The target is a SnoaL-like domain-containing protein: MNQTETNQTEATRTAATTYFDAWRARDFERLRTVLAPDVDFVGVMGTATGADECIAGLRGMAESIMTDLVLQARVVEGADAMTWFDLITARTPPIPTANWSHVEDGLITRIRVTFDPRPLFGT

The starting nanobody, numbered sequentially rather than by an antibody scheme: EVQLVESGGGLVQPGRSLTLSCAASGSISIFDIMGWYRQAPGKQRELVAAIIIVVIDYADSVKGRFTISRDNAKNSIYLQMNSLRPEDTALYYCARIGLTGKLKDYWGQGTQVTVSS

Predicted complex (target, then binder):
Amino acid sequence: MNQTETNQTEATRTAATTYFDAWRARDFERLRTVLAPDVDFVGVMGTATGADECIAGLRGMAESIMTDLVLQARVVEGADAMTWFDLITARTPPIPTANWSHVEDGLITRIRVTFDPRPLFGT
Amino acid sequence: EVQLVESGGGLVQPGRSLTLSCAASGSISIFDIMGWYRQAPGKQRELVAAIIIVVIDYADSVKGRFTISRDNAKNSIYLQMNSLRPEDTALYYCARIGLTGKLKDYWGQGTQVTVSS
């Protein structure tokens, strides 16, 4: 791995780590520092364009659905981070969740999230 | 405090359509589960359709016939029921289901749907 890839991978890991640490702590001021202004979010529960919409969605999840998150694994290579975590709620078993984050210049520019939403409905 | 009021029930012939409405008073977030449940005589209450943000879940027995929708401006949800069958006969409840242990579930009074010849 050359020096440029090592520096990019470190920046990617830092952004992804900060994202999840801040989200779990409900520190949205800190969370915003790792989002690009034009970040693009696509997930099971909806989409967001730009940091303001993305923060509003993450805040809503934390206030209404998620009581905690538990990191299971993270793989970082170059500009890409894959984070596997359990979404913890008050009324369901832990929900395995995958987050792909793409990082440019130390800021997350794209986020894709997938999980099975059926447990949220009691099925 | 949240109050939920259902309307639109009635007596209809098999194969016909009805639209149920549920108007909420009080604060409802798009992050709440809003849904339609039904209870037939002698049976337990069952999920019919529910929505959170844009994610929708339907009972298998109503897929393709029923459609849930939400109008955030009117603080309301709807259930379009097409191709009604006698087994759809039930008291239909609107509900707001809290997902955190701090949020209370709210239920409406129910609206009767009867499908009979």

All structures and binding effects here are computed, not measured.

With aspartate 105 to glutamine in CDR3, the binder is expected to bind less tightly. Asp105 forms a salt bridge with the target's Arg91. Glutamine can hydrogen-bond but has no charge, so losing that pairing is a likely cause, though the variant cannot be reliably placed on the target. The starting design remains the template.

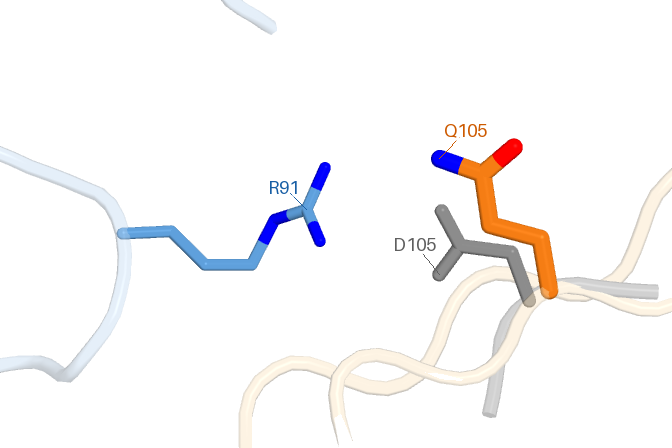
Aspartate 105 to glutamine near the target's Arg91, with the old side chain gray, the new one orange and target residues blue. Only one of the repeated predictions is pictured each time, with dashes for its possible hydrogen bonds; the text goes by what most predictions agree on, which may be fewer bonds.

Changing aspartate 105 to proline seems to hurt predicted binding badly. Again, no trustworthy bound arrangement emerges. Proline also removes the charge facing the target's Arg91, and its rigid backbone and missing amide hydrogen may disturb CDR3 as well.

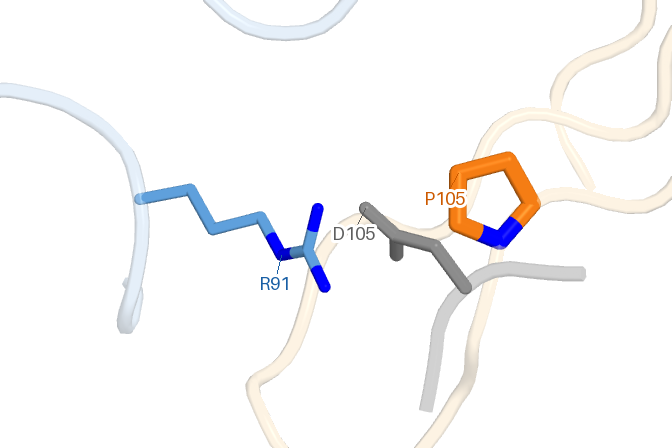
Aspartate 105 to proline, beside the target's Arg91.

When you change isoleucine 51 to proline in CDR2, predicted affinity falls sharply. Ile51 only grazes the target's Phe121, so there is little direct contact to lose. Proline may instead distort the backbone carrying the binder's neighbouring Ala50 and Ile52, but the variant's placement is too uncertain to tell.

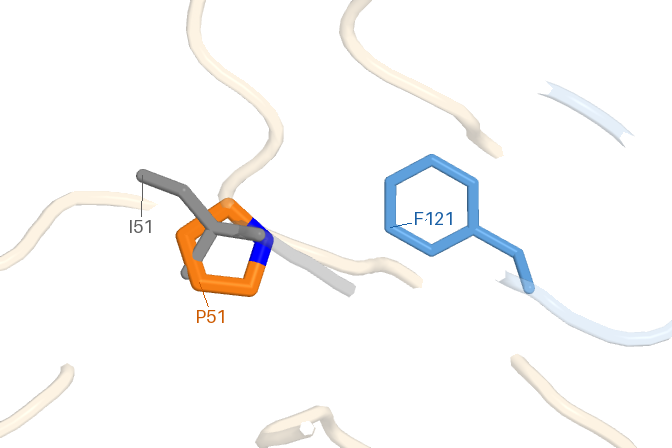
Isoleucine 51 to proline near the target's Phe121, with the variant overlaid on the template's pose.

With isoleucine 33 to leucine in CDR1, the binder is expected to bind much more tightly. Both side chains rest against the target's Phe121, and the contact differences lie elsewhere. The binder's Thr100 now meets target Ile65 and Thr67, and its Leu103 reaches target Ser64 as its Phe31 leaves that residue. Moving the side chain's branch away from the backbone may let CDR3 settle closer. This variant becomes the template.

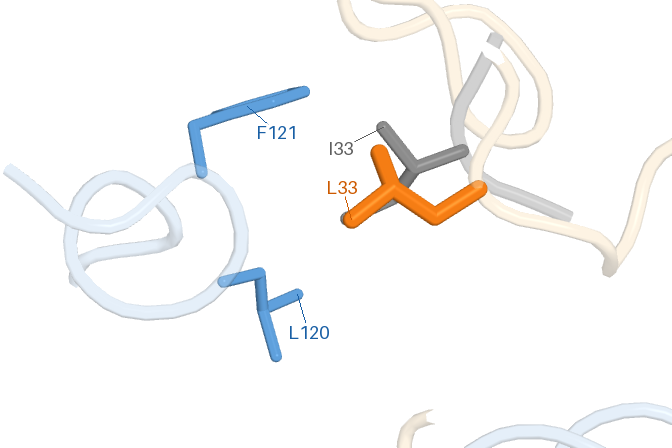
Isoleucine 33 to leucine, with the target's Leu120 and Phe121.

The glycine 101 to glutamate replacement in CDR3 seems to help predicted binding. Glycine hardly reaches the target's Ala90, whereas glutamate packs against it. Alanine offers no charge to pair with, so the gain may come from added surface or a less flexible loop. Glu101 joins Leu33 in the template.

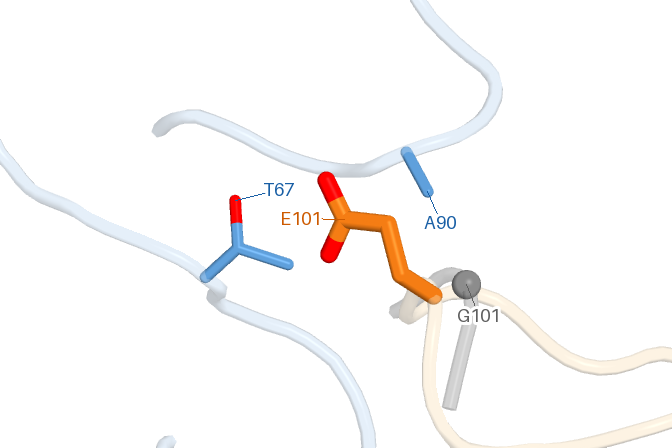
Glycine 101 to glutamate, with the target's Thr67 and Ala90.

When you change isoleucine 53 to alanine in CDR2, modelled affinity rises. The smaller side chain still contacts the target's Met45. Meanwhile, the binder's Asp32 gains a hydrogen bond to target Ser64, and its Phe31 takes over from its Ile52 against target Ile65. Trimming bulk plausibly lets CDR1 sit better, even though binder Glu101 eases away from target Ala90. Ala53 is carried forward.

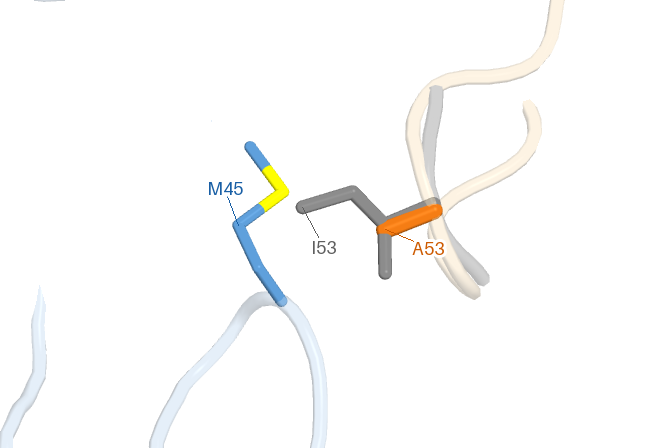
Isoleucine 53 to alanine, beside the target's Met45.

With phenylalanine 31 to valine in CDR1, the binder is expected to bind less tightly. The ring lies across the target's helical Gly57, Gly60, Met61 and Ile65. Valine keeps most of these partners and adds target Ser64, but misses Gly57. Glycines leave a helix's backbone exposed, and a broad ring probably covers that surface better than a short, branched side chain.

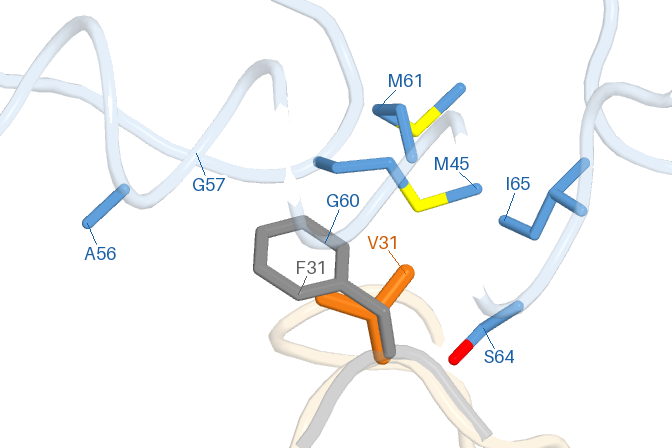
Phenylalanine 31 to valine, with target residues including Gly57, Gly60, Met61, Ser64 and Ile65.

Changing glutamate 101 to aspartate seems to do little to predicted binding. Both acids only skim the target's Thr67 and Ala90, so shortening the side chain presumably gives up little. The template keeps glutamate.

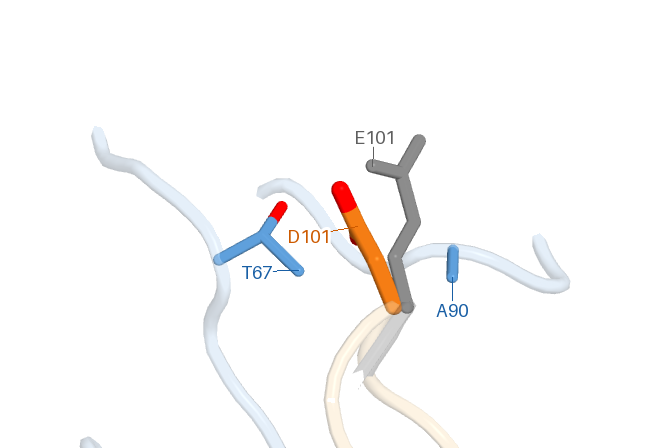
Glutamate 101 to aspartate, near the target's Thr67 and Ala90.

When you change leucine 33 to tryptophan, predicted affinity roughly holds. Packing against the target's Phe121 gives way to a hydrogen bond with the backbone of its Leu120, which tryptophan's ring NH can donate. One interaction may compensate for the other. Leucine stays.

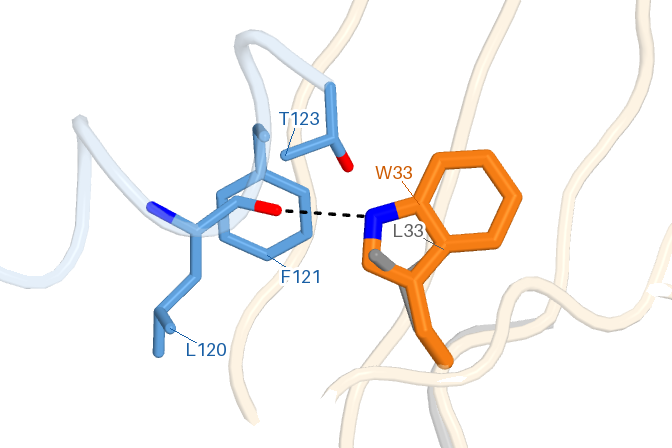
Leucine 33 to tryptophan, with the target's Leu120, Phe121 and Thr123.

With aspartate 57 to tyrosine in CDR2, the binder is expected to bind about as tightly. Tyrosine preserves the contact with the target's Phe121 and extends to its Thr123, while binder Glu101 returns to target Ala90. The contacts do not explain why this extra packing brings no gain, and Asp57 is retained.

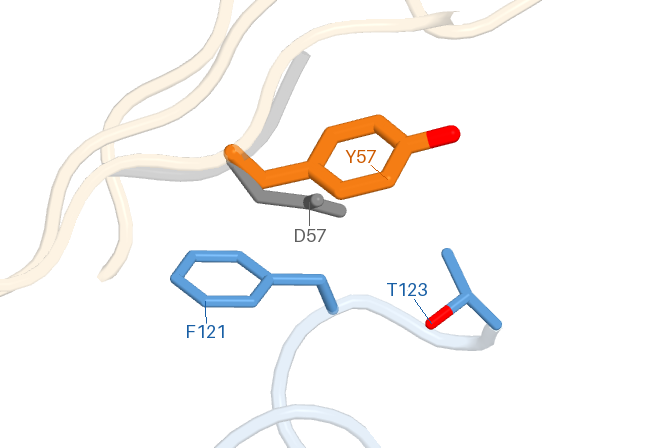
Aspartate 57 to tyrosine, beside the target's Phe121 and Thr123.

The glutamate 101 to histidine replacement seems to make little difference to predicted binding. Histidine sits more closely against the target's Ala90, but the binder's Lys102 comes near target Arg26. Repulsion between those positive charges could offset the packing. The template is unchanged.

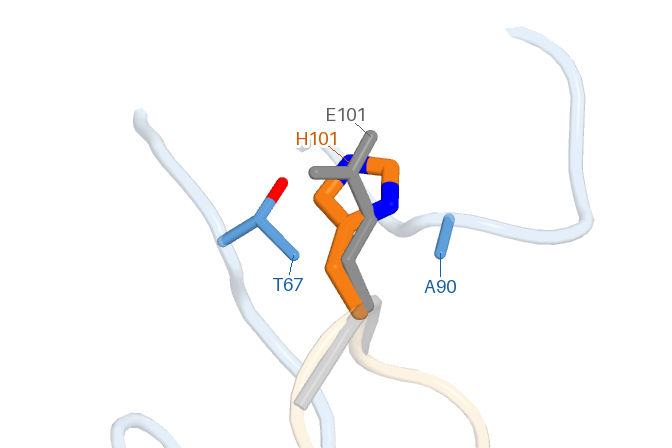
Glutamate 101 to histidine, near the target's Thr67 and Ala90.

When you change aspartate 32 to histidine in CDR1, computed affinity stays about level. The hydrogen bond to the target's Ser64 disappears, as does the one from binder Gly98's backbone to target Arg91. The binder's Ile52 shifts from target Leu120 to Ile65. Either that repacking compensates or these hydrogen bonds contribute little overall. Asp32 stays.

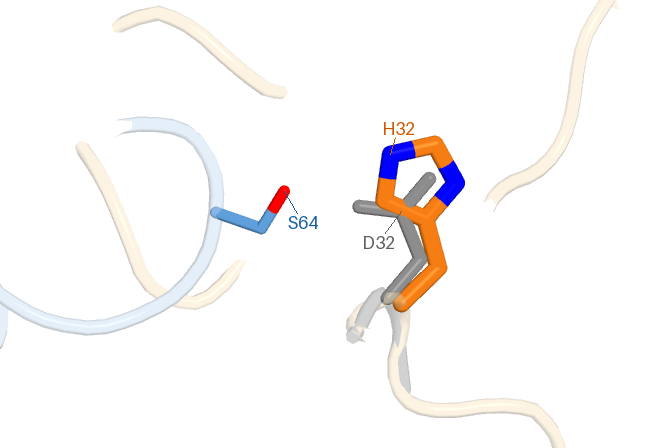
Aspartate 32 to histidine, beside the target's Ser64.

With isoleucine 51 to tryptophan, the binder is expected to bind less tightly. Like isoleucine, tryptophan makes only glancing contact with the target's Phe121, although the binder's Leu47 now meets that ring. The contacts do not account for the loss. Together with the proline variant, it suggests that Ile51 supports the shape of CDR2.

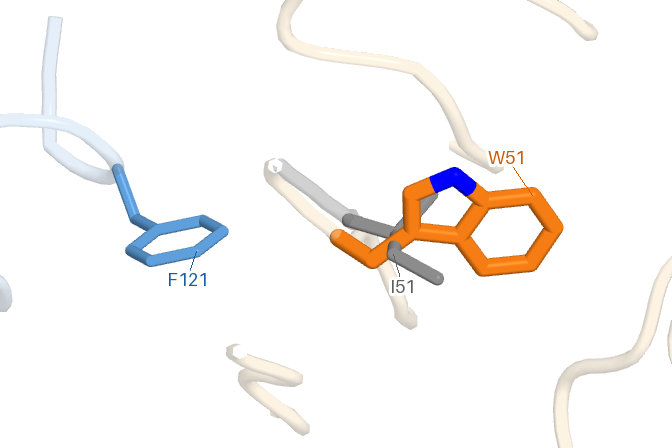
Isoleucine 51 to tryptophan, near the target's Phe121.

Changing phenylalanine 31 to tyrosine seems to leave predicted binding much as it is. Tyrosine still covers the target's Gly57 and Gly60 but no longer packs against its Met61 and Ile65. Given the valine result, a ring over the glycines looks like the important feature. The template keeps phenylalanine.

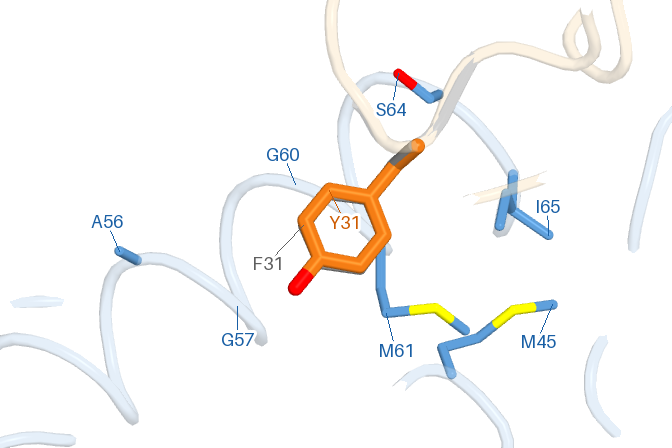
Phenylalanine 31 to tyrosine, with target residues including Gly57, Gly60, Met61 and Ile65.

When you change valine 55 to phenylalanine in CDR2, predicted affinity falls. Valine nestles among the target's Val44, Met45, Pro117 and Phe121. Phenylalanine loses Met45, as does the binder's neighbouring Val54. The hydrogen bond from binder Asp32 to target Ser64 also goes, and binder Ile52 moves from target Leu120 to Ile65. The ring is probably too bulky to fit without displacing its surroundings, and valine stays.

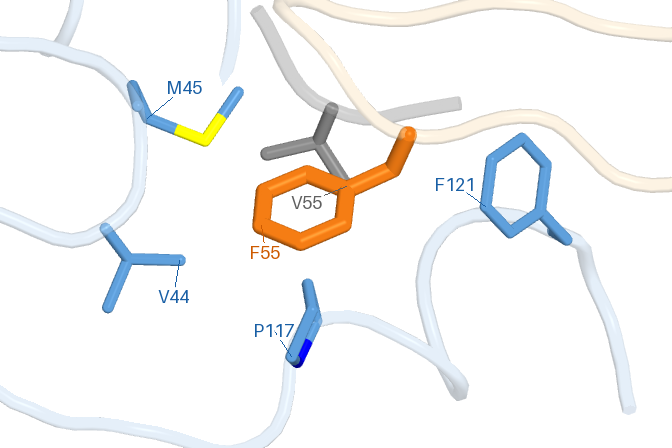
Valine 55 to phenylalanine, among the target's Val44, Met45, Pro117 and Phe121.

With glutamate 101 to isoleucine, the binder is expected to bind about as tightly. Either side chain merely brushes the target's Thr67 and Ala90. Acidic, aromatic and aliphatic residues all fare similarly here, so glutamate's earlier advantage over glycine probably owes little to charge. The template keeps Glu101.

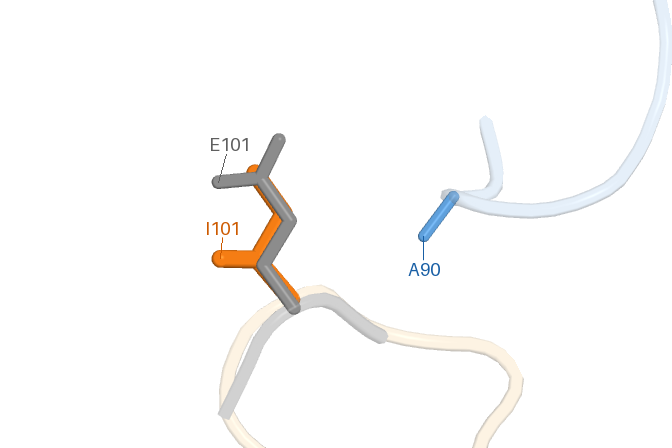
Glutamate 101 to isoleucine, beside the target's Ala90.

The best design overall combines isoleucine 33 to leucine, isoleucine 53 to alanine and glycine 101 to glutamate. It is predicted to bind much more tightly than the start, and its interface is modelled with confidence.

Its sequence is: EVQLVESGGGLVQPGRSLTLSCAASGSISIFDLMGWYRQAPGKQRELVAAIIAVVIDYADSVKGRFTISRDNAKNSIYLQMNSLRPEDTALYYCARIGLTEKLKDYWGQGTQVTVSS

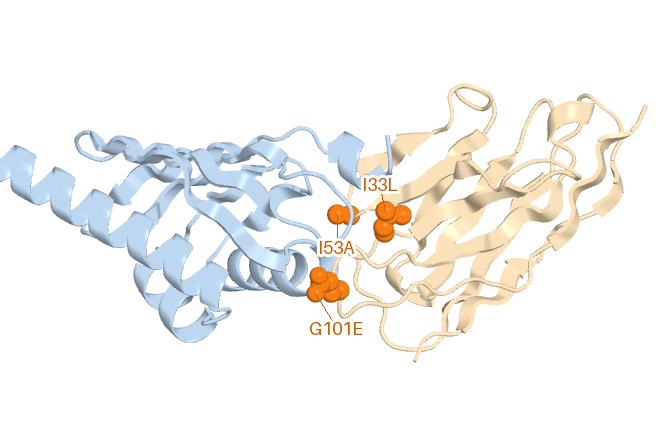
The final complex, with the target pale blue, the binder pale orange and the side chains that differ from the start as orange spheres.

Against this target, the predictions favor compact hydrophobic residues in CDR2. The binder's Ala50, Ile52, Ala53, Val54 and Val55 cover the patch around the target's Met45 and Phe121, with alanine preferred over isoleucine at 53 and valine over phenylalanine at 55. In CDR1, they favor an aromatic ring at 31 over the target's helical glycines, and leucine or tryptophan rather than isoleucine at 33. In CDR3, they favor keeping Asp105 opposite the target's Arg91, while the binder's Leu99, Thr100 and Leu103, none varied here, cover the area around target Ser64 and Ile65.

Binder positions 32 and 57 tolerate the replacements tried, and 101 does similarly with every residue tried except glycine. The changes to avoid, on these predictions, are removing the charge at 105, putting proline or tryptophan at 51, trading the ring at 31 for a small side chain, and adding bulk at 53 or 55.